Reading the interface between an antibody Fv and transcription elongation factor 1 homolog

The target is transcription elongation factor 1 homolog, a small eukaryotic zinc-binding protein that accompanies RNA polymerase II. The site centres on its beta strands, which offer K38, D40, Y47 to S49 and the stretch from S54 to N60. Around these lie loop residues, including F28, E42, K43, V52 and C53, and a helix carrying W74 and A77.

Target sequence: MGKRKSKRKAPTKAKAVMPLDTQFNCPFCNHERVCEVKMDREKNVGYISCRVCSEDFQTNINYLSEPIDVYSDWVDACEQANNA

The binder is an antibody Fv with a heavy chain (HC) and a light chain (LC), each numbered sequentially rather than by an antibody scheme.

Starting design: VH: QVQLVQSGAEVKKPGSSVKVSCKASGGLFDDDIIGWVRQAPGQGLEWVGSVVLSSGVANYARKFQGRVTITADKSSNIAYMELTSLRFEDTAVYYCARVLKEYDEEIDFIFHHGMDVWGQGTTVTVSS VL: QSALTQPPSASGSPGQSVTISCTGTYNDMRNNNYLSWYQQHAGKVPKLMIFEVSKRPSGVPDRFSGSKSGNTASLTVSGLQAEDEADYYCSSRDLTRLIYVFGGGTKLTVL

This is the structural model for those sequences.
């Protein structure tokens, strides 16, 4: 099926030099450390997905955003969806 | 090529249950997702829910929560959808379909889009 | 309670172009690129024609094109042919979960 390639500029060294926790517990299947965040600082979008249940999310980020902010946005969105 | 073959038509009474099977031939990957979509006579398409084949984790549309159970048997490549407490309005063609995956190499992320491979459909008729 | 609104019918003569609209909320459309279009001939299974707003799966002719502006997505069928007569459904995938919403469908008639 559809795999596509896209071209992106590599970020400068800020994230590559200092490792940050990019793995989180899944809000849907509750498995530990199965959700990984990817930060696209060229497009200012953060992505997160669960390797177990395949649920995912994306949200806008800025230069101050960190992986935990993407995860927090996802958790908040899940709570809003459950209350709707 | 992947093909999805569904079980045959069912005629059921109100209040009963139906379980539809969807067998993949040609192979699916462990992380493939099988969705279920129904279409009542003369009506549009409606999402029922999905299952991830490898984990068996299911997701249901709010309308069907509590009445539907979607499961998978990874060893046989069969997904199942069971709908309970059947009503006349559950009369429809029920399709299984594979969710299209698209891998982005630059961000190392898999996107899930629409349904690219569809089963032939299973007609479920709820009649007294 | 999101719904994708499509006109119930559309028509065109062979060789013309027809555009089918699909209007949703901000979360279903403007802020969301998980948008697909399906073609369904009478008595047949749906076929994916467009995904990610404007991308075509292999085997779909380039006379089928998709776009989005604001809260409205559009499917344009150019060089209309008799076999294009079918029902067309738009669909949006939720940004938070793997849950899909479909439009009510548009019956395209080739005159």
């Amino acid at each position: 099926m559809g795999k596509r390639k896209s071209k992106r500029k590599a970020p400068t060294k800020a994230k590559a030099v200092m490792p940050l926790d990019t793995q989180f517990n899944c809000p849907f299947c509750n498995h530990e450390r199965v959700c990984e965040v990817k930060m696209d600082r060229e497009k200012n979008v953060g992505y997160i997905s669960c390797r177990v249940c395949s649920e995912d999310f994306q949200t806008n980020i800025n230069y101050l955003s960190e992986p935990i902010d993407v995860y927090s946005d996802w958790v908040d969105a899940c709570e809003q969806a459950n209350n709707a | 090529q992947v093909q999805l073959v569904q079980s045959g038509a069912e005629v059921k009474k109100p209040g009963s249950s139906v379980k539809v099977s969807c067998k993949a031939s040609g192979g699916l990957f462990d992380d493939d997702i099988i969705g279920w979509v129904r279409q009542a006579p003369g009506q549009g398409l409606e999402w029922v829910g999905s299952v991830v084949l490898s984990s068996g984790v299911a997701n249901y549309a709010r309308k069907f929560q509590g009445r539907v159970t979607i499961t998978a048997d990874k060893s046989s490549n069969i997904a199942y959808m069971e709908l309970t407490s059947l009503r006349f309005e559950d009369t429809a063609v029920y399709y299984c379909a594979r969710v299209l995956k698209e891998y982005d190499e630059e961000i190392d992320f898999i996107f899930h889009h629409g349904m690219d491979v569809w089963g032939q459909g299973t007609t479920v008729t709820v009649s007294s | 309670q999101s719904a994708l609104t499509q006109p119930p019918s559309a028509s065109g003569s062979p060789g013309q172009s027809v555009t089918i609209s699909c209007t949703g909320t901000y979360n279903d459309m403007r802020n969301n690129n998980y948008l697909s279009w399906y073609q369904q001939h009478a008595g047949k299974v749906p076929k994916l024609m467009i995904f990610e707003v404007s991308k075509r799966p292999s085997g779909v002719p380039d006379r089928f094109s998709g776009s989005k502006s604001g809260n409205t997505a559009s499917l344009t069928v150019s060089g209309l042919q008799a076999e294009d007569e079918a029902d067309y459904y738009c669909s949006s995938r939720d940004l938070t979960r793997l849950i899909y919403v479909f439009g009510g469908g548009t019956k395209l008639t080739v005159l």

Every structure and binding effect described here is a computed prediction, and none has been measured.

At the outset, HC CDR-H3 covers target K38, D40 and Y47 to S49, while CDR-H2 meets target V52, C53 and E55. LC CDR-L3 runs alongside target S54 to D56 and reaches the helix, and CDR-L1 meets target Q58. Each step is compared with the parent sequence, meaning the best design so far.

The first step, HC V52Y + LC R97K, is a large predicted loss. HC V52 in CDR-H2 normally sits against target C53, and LC R97 in CDR-L3 touches target F28 and forms a salt bridge with E55. The variant cannot be placed reliably on the target, so there are no new contacts to read. Tyrosine may be too bulky for the valine's space, but either edit could contribute. Both are discarded.

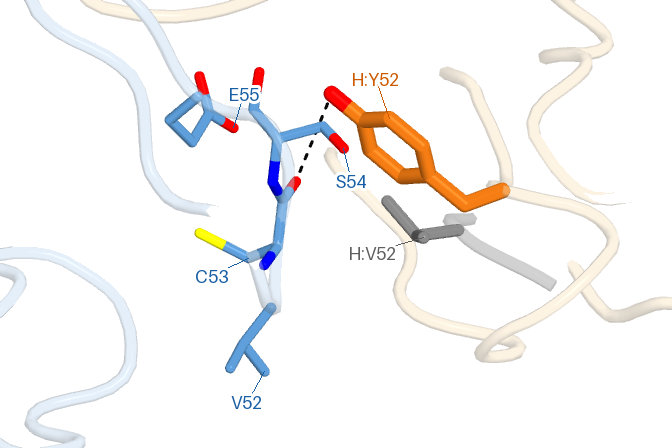
HC V52Y near target V52, C53, S54 and E55, with the old side chain gray, the new one orange and the target's residues blue. The close-ups each come from a single predicted structure, whose polar contacts are dashed; the text goes by what most predictions agree on, which may be fewer bonds.

HC D31S is predicted to be harmless, though no better, and is not kept. This CDR-H1 position only grazes target S54, whether it holds aspartate or serine. Its negative charge seems to matter little.

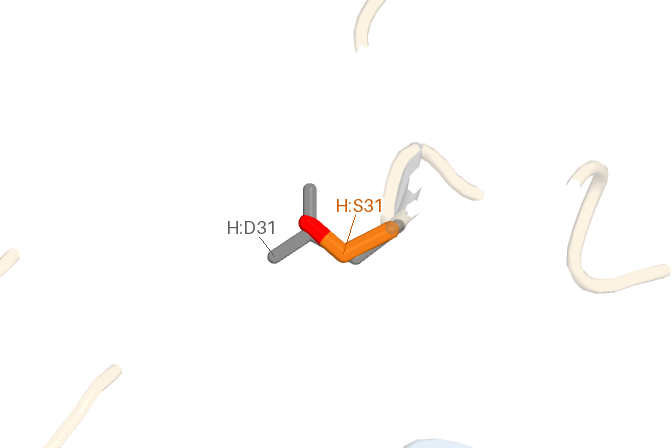
HC D31S, with no target residue close enough to be drawn.

LC K55I + LC R97K comes out behind in the prediction and is dropped. LC K55 in CDR-L2 has no lasting partner, whereas isoleucine there touches target G2. Lysine at LC 97 keeps the contact with target F28 but loses the salt bridge to E55, perhaps because it is shorter than arginine and offers fewer hydrogen-bond donors. That could account for the result, although the two edits are not separated.

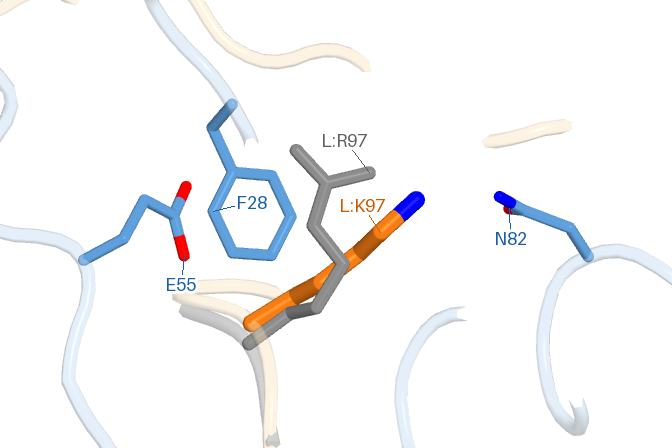
LC R97K with target F28, E55 and N82.

HC E102W + LC R93K makes a poorer predicted binder, so the parent sequence stands. Neither glutamate nor tryptophan at HC 102, in CDR-H3, engages the target consistently. Lysine at LC 93, in CDR-L3, preserves the arginine's salt bridge to target D56. The binder moves, however, bringing HC F109 against target K38 and letting LC Y34 hydrogen-bond to target D56. These contacts do not explain the loss.

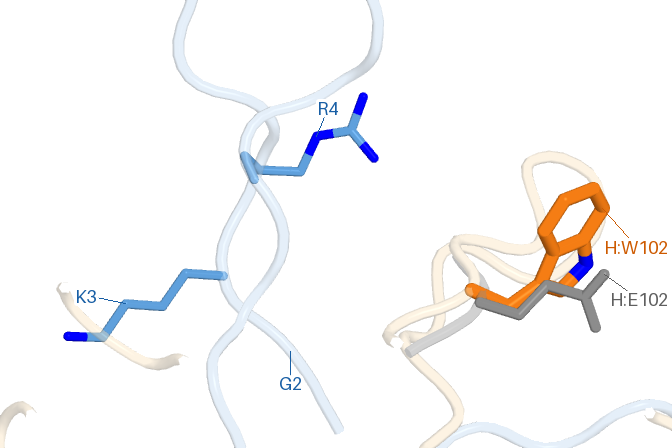
HC E102W with target G2, K3 and R4.

With HC I107Q + HC F109S, the design falls far behind in the prediction. In the parent sequence these CDR-H3 residues form a nonpolar cover, the isoleucine over target D40 and Y47 and the phenylalanine over target Y47, I48 and S49. Glutamine instead makes a backbone hydrogen bond with target K43, and serine hardly reaches Y47. The binder settles differently, and HC F111 also leaves target Y47. New contacts, including a salt bridge from HC K101 to target D56, apparently cannot replace the buried nonpolar surface. Neither edit is retained.

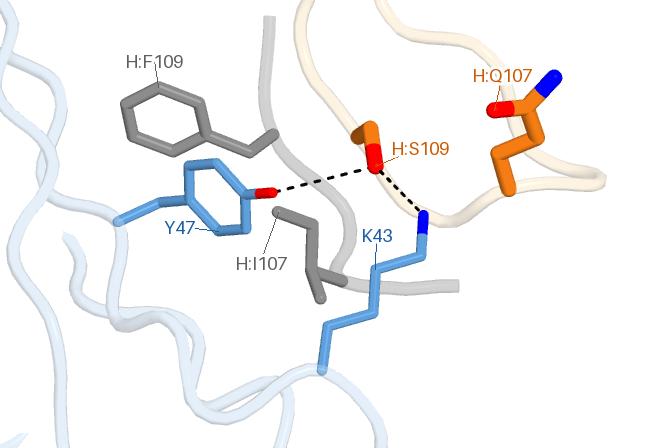
HC F109S and HC I107Q with target K43 and Y47, the old binder laid onto the new pose.

LC Y34D + LC R93N is predicted to be very harmful and is rejected. The edits replace the CDR-L1 tyrosine that hydrogen-bonds to target Q58 and the arginine that pairs with target D56, and no trustworthy arrangement of the complex emerges. A plausible reason is electrostatic: a positive partner disappears just as a negative charge arrives near an acidic target residue.

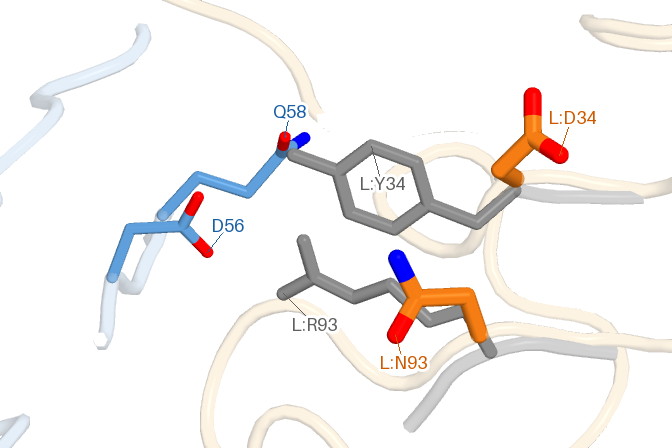
LC Y34D and LC R93N with target D56 and Q58, the variant laid onto the earlier design's pose.

LC L95I leaves the prediction essentially level and is set aside. Leucine at this CDR-L3 position skims target D56, F57 and Q58, and isoleucine skims D56 and F57. Rearranging a side chain of the same size leaves the contact loose.

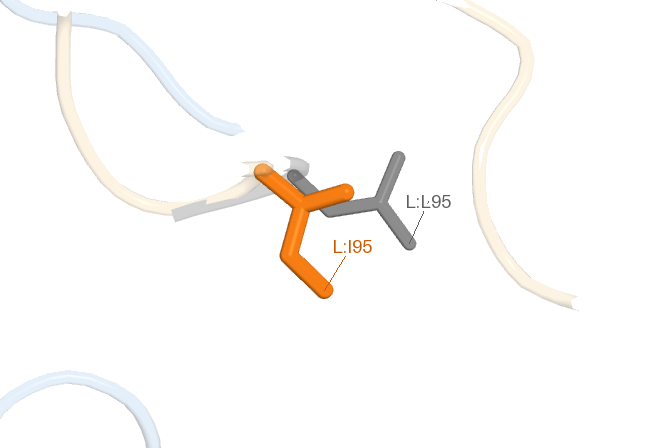
LC L95I, with no target residue near enough to be shown.

LC L98I is a predicted gain and becomes part of the parent sequence. Both residues lie against target S54 and make a backbone hydrogen bond with E55, while the leucine's additional packing against E55 is absent in this variant. The contacts therefore do not explain the improvement. One possibility is that isoleucine, being beta-branched, favors an extended backbone that suits this part of CDR-L3 as it runs beside a target strand.

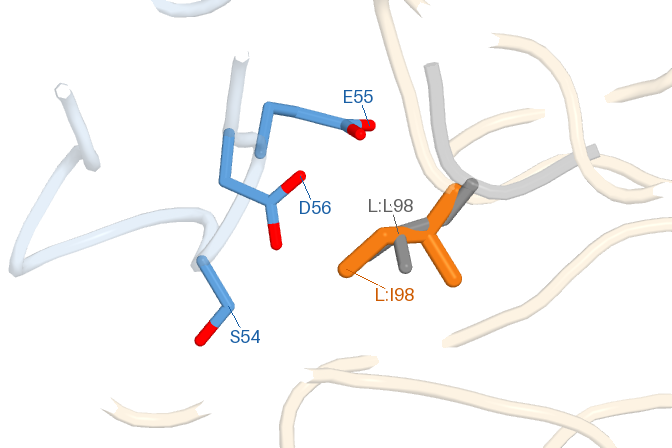
LC L98I with target S54, E55 and D56.

HC E106R + LC L95W comes out ahead in the prediction, and both edits are carried forward. Glutamate at HC 106, in CDR-H3, has no regular partner. Arginine there forms salt bridges with target D40 and E42, although it also comes near the positive K43. At LC 95, tryptophan turns a glancing contact into real packing against target F57 and A77. Its broad ring plausibly spans a gap that neither leucine nor isoleucine fills. Both edits make chemical sense, but their shares of the gain are unknown.

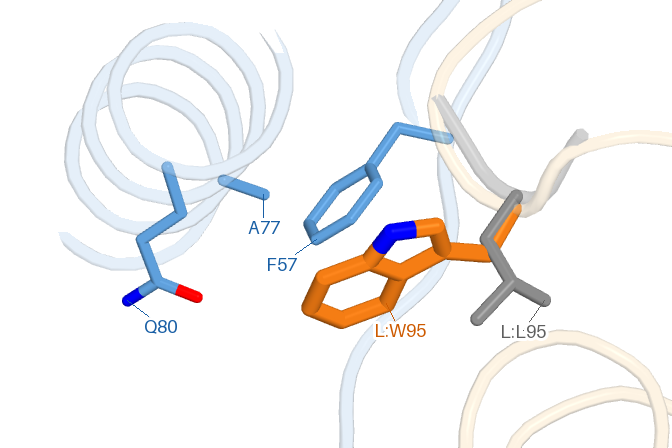
LC L95W with target F57, A77 and Q80.

HC V57I + HC L100Y is neutral in the prediction and is not adopted. Isoleucine at HC 57, in CDR-H2, keeps the valine's contact with target C53 and extends to target V52. HC 100, in CDR-H3, stays out of the interface as either leucine or tyrosine. The extra contact brings no evident benefit.

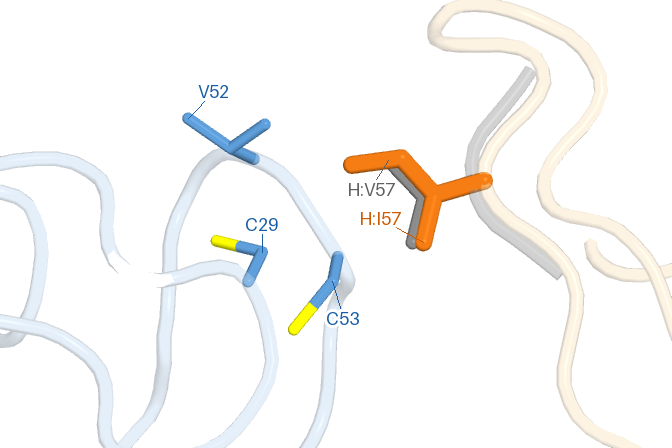
HC V57I with target C29, V52 and C53.

HC V57I + LC V53A also makes no real predicted difference, and the parent sequence is unchanged. This time the isoleucine touches only target C53, as valine does, and LC 53 in CDR-L2 has no stable contact before or after. Together, the two steps suggest that HC 57 accepts either beta-branched nonpolar residue.

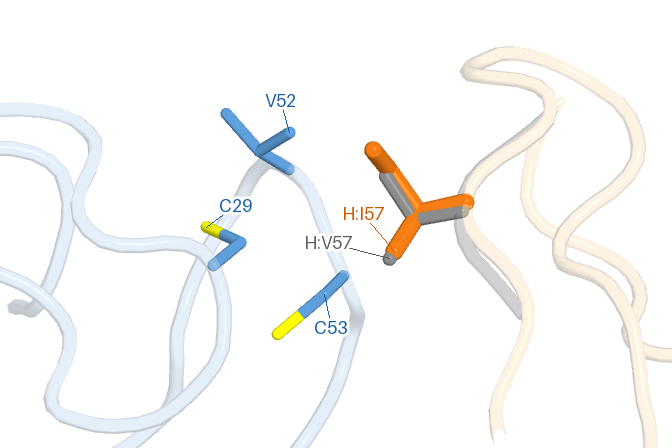
HC V57I, from its pairing with LC V53A, beside target C29, V52 and C53.

HC H112L + LC Y34N gives a better predicted binder, and the parent sequence takes both edits. Each removes a hydrogen bond: HC H112 in CDR-H3 has one to target D56, and LC Y34 has one to target Q58. The leucine merely brushes target S54 and D56, and the asparagine has no consistent partner. However, LC N31 now rests against target Q58, LC N33 hydrogen-bonds to it, and HC D108 lies against target K38. Meanwhile, LC T96 loses a contact with target F57, and LC R97 loses its salt bridge to target E55.

The smaller residue at LC 34 may let neighbouring CDR-L1 residues approach target Q58, though neither edit is tested alone. The step also shows that a design can improve without the tyrosine or the LC R97 salt bridge, which tempers any reading of earlier losses in those terms.

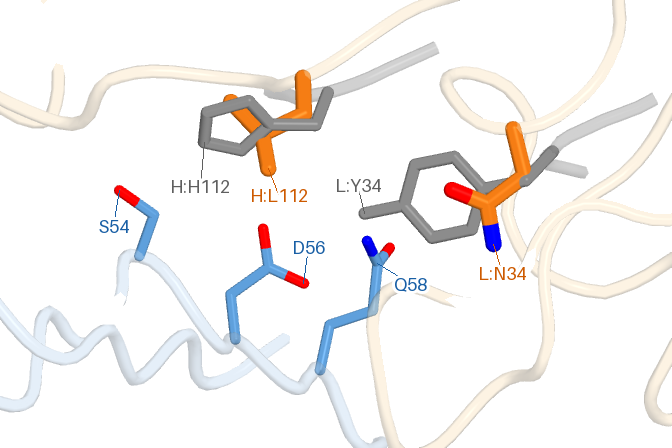
HC H112L and LC Y34N with target S54, D56 and Q58.

HC S55A is predicted to be harmless but offers no advantage, so serine stays. Alanine still touches target V52 from CDR-H2, but it lacks the hydroxyl that bonds to that residue's backbone. LC T96 regains target F57. The lost hydrogen bond seems to be worth little, perhaps because water can satisfy the same groups.

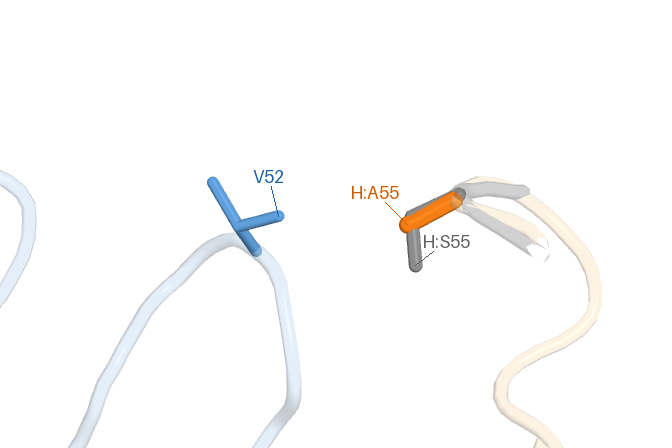
HC S55A beside target V52.

HC N59H + HC L112E brings a large predicted loss and is discarded. Histidine at HC 59, in CDR-H2, keeps the asparagine's hydrogen bond to target E55 and also presses against it. Glutamate at HC 112 puts a negative charge close to target D56, where leucine is uncharged. The binder is displaced, and HC S55 no longer rests on target V52. Repulsion is the likeliest cause, in keeping with the earlier LC Y34D variant, but the bulkier histidine may contribute.

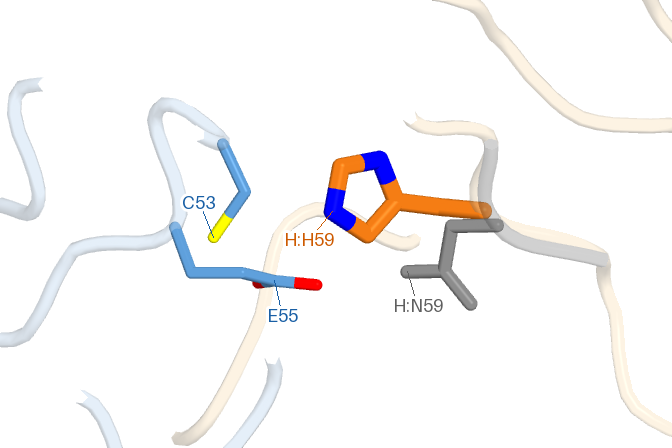
HC N59H with target C53 and E55.

HC F109D + LC R30L also comes out far behind in the prediction and is dropped. In the parent sequence, HC F109 now covers target K38 as well as Y47, I48 and S49, while LC R30 in CDR-L1 only fringes target Q58 to N60. The variant has no dependable placement. Replacing a well-packed ring with a small charged group that prefers water is the more probable cause.

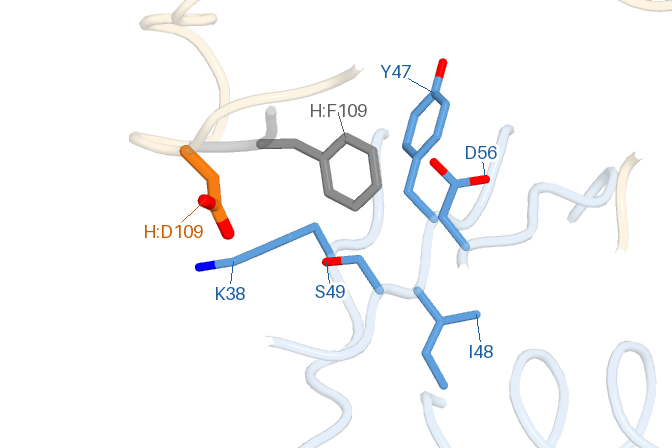
HC F109D with target K38, Y47, I48, S49 and D56, the variant laid onto the earlier design's pose.

HC F109I + HC F111W is a poorer predicted binder and is not kept. Isoleucine holds on to target K38 and Y47 but misses I48 and S49. Tryptophan at HC 111 meets target Y47 just as phenylalanine does. The binder repositions, and LC T96 touches target F57. Nonpolar character alone may be insufficient at HC 109, where a flat ring covers more of the strand.

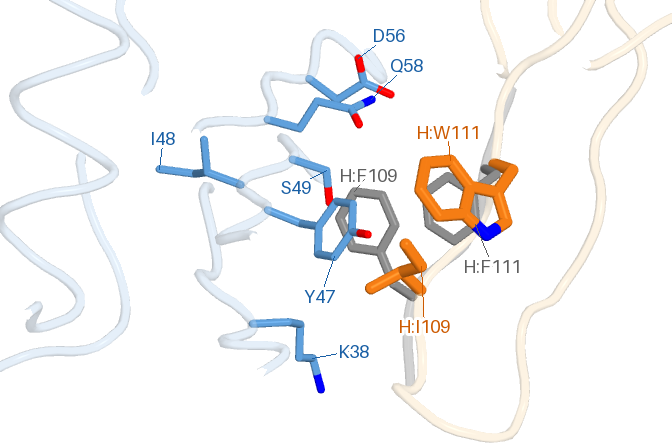
HC F109I and HC F111W with target K38, Y47, I48, S49, D56 and Q58.

HC F109M + LC R97Y is predicted to be strongly harmful, leaving the parent sequence in place. Of the phenylalanine's partners, methionine retains only target Y47. Tyrosine at LC 97 keeps target F28, reaches A81 and hydrogen-bonds to N82, but neighbouring LC T96 loses its backbone hydrogen bond with target W74. Either disruption could matter. Every replacement of HC F109 accompanies a predicted loss, a consistent pattern even though each comes with a second edit.

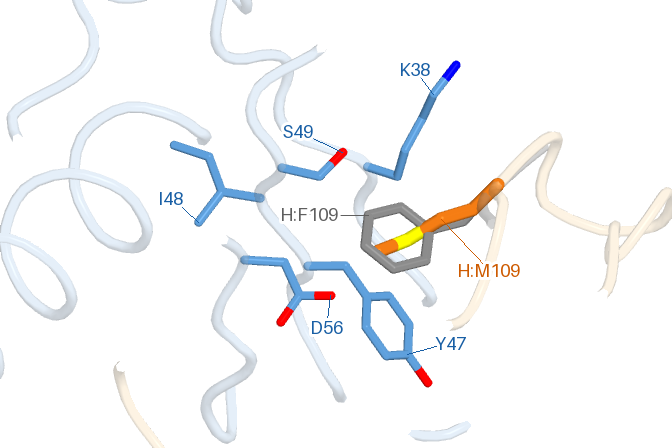
HC F109M with target K38, Y47, I48, S49 and D56.

LC Y26F is a predicted loss and is not adopted. This CDR-L1 tyrosine only just reaches target N60, and phenylalanine loses even that contact. LC R93 gains a hydrogen bond to the backbone of target D56, and LC T96 touches target F57, so the contacts give little explanation. The missing hydroxyl may support the loop's shape or a weak polar interaction.

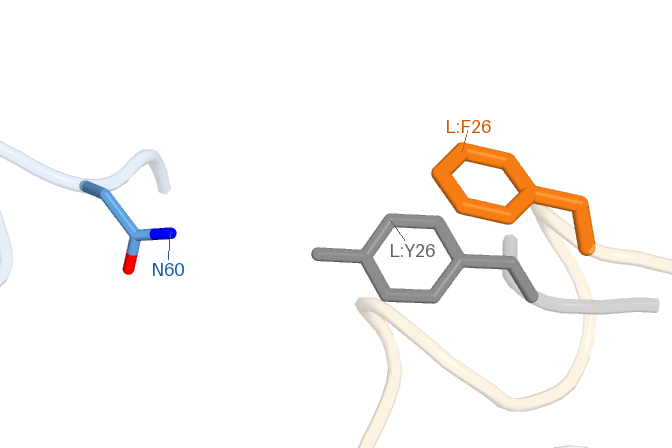
LC Y26F beside target N60.

The best design overall carries HC E106R + HC H112L + LC Y34N + LC L95W + LC L98I. It comes out far ahead of the starting design in the prediction, and its interface is modelled with confidence.

Final design: VH: QVQLVQSGAEVKKPGSSVKVSCKASGGLFDDDIIGWVRQAPGQGLEWVGSVVLSSGVANYARKFQGRVTITADKSSNIAYMELTSLRFEDTAVYYCARVLKEYDERIDFIFLHGMDVWGQGTTVTVSS VL: QSALTQPPSASGSPGQSVTISCTGTYNDMRNNNNLSWYQQHAGKVPKLMIFEVSKRPSGVPDRFSGSKSGNTASLTVSGLQAEDEADYYCSSRDWTRIIYVFGGGTKLTVL

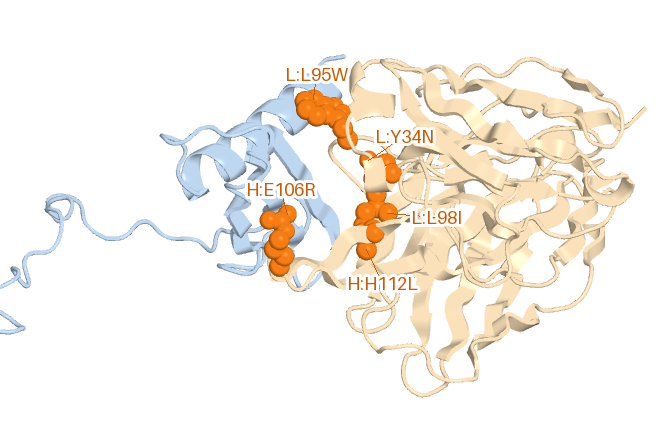
The whole final complex, with the target pale blue, the binder pale orange and the side chains that differ from the start as orange spheres.

For this target, the predictions favor a nonpolar cover over target Y47 and its neighbours, with phenylalanine at HC 109 flanked by HC I107 and F111. They favor complementary charges around it: arginine at HC 106 for target D40 and E42, aspartate at HC 108 for target K38, and arginine at LC 93 for target D56. In CDR-L3, the preferred arrangement has a large aromatic at LC 95 against target F57 and A77, isoleucine at LC 98 beside target S54 and E55, and intact backbone hydrogen bonds from LC 96 and 98. LC N31 and N33 supply polar partners for target Q58, with the uncharged pair HC L112 and LC N34 nearby, while modest nonpolar residues at HC 52 and 57 suit target C53.

The predictions argue against acidic side chains near target D56, any of the tested replacements of HC F109, removing the hydroxyl of LC Y26 and, less certainly, extra bulk at HC 52 or replacing LC R97. Most of these preferences rest on paired edits, so they are firmest where several steps point the same way.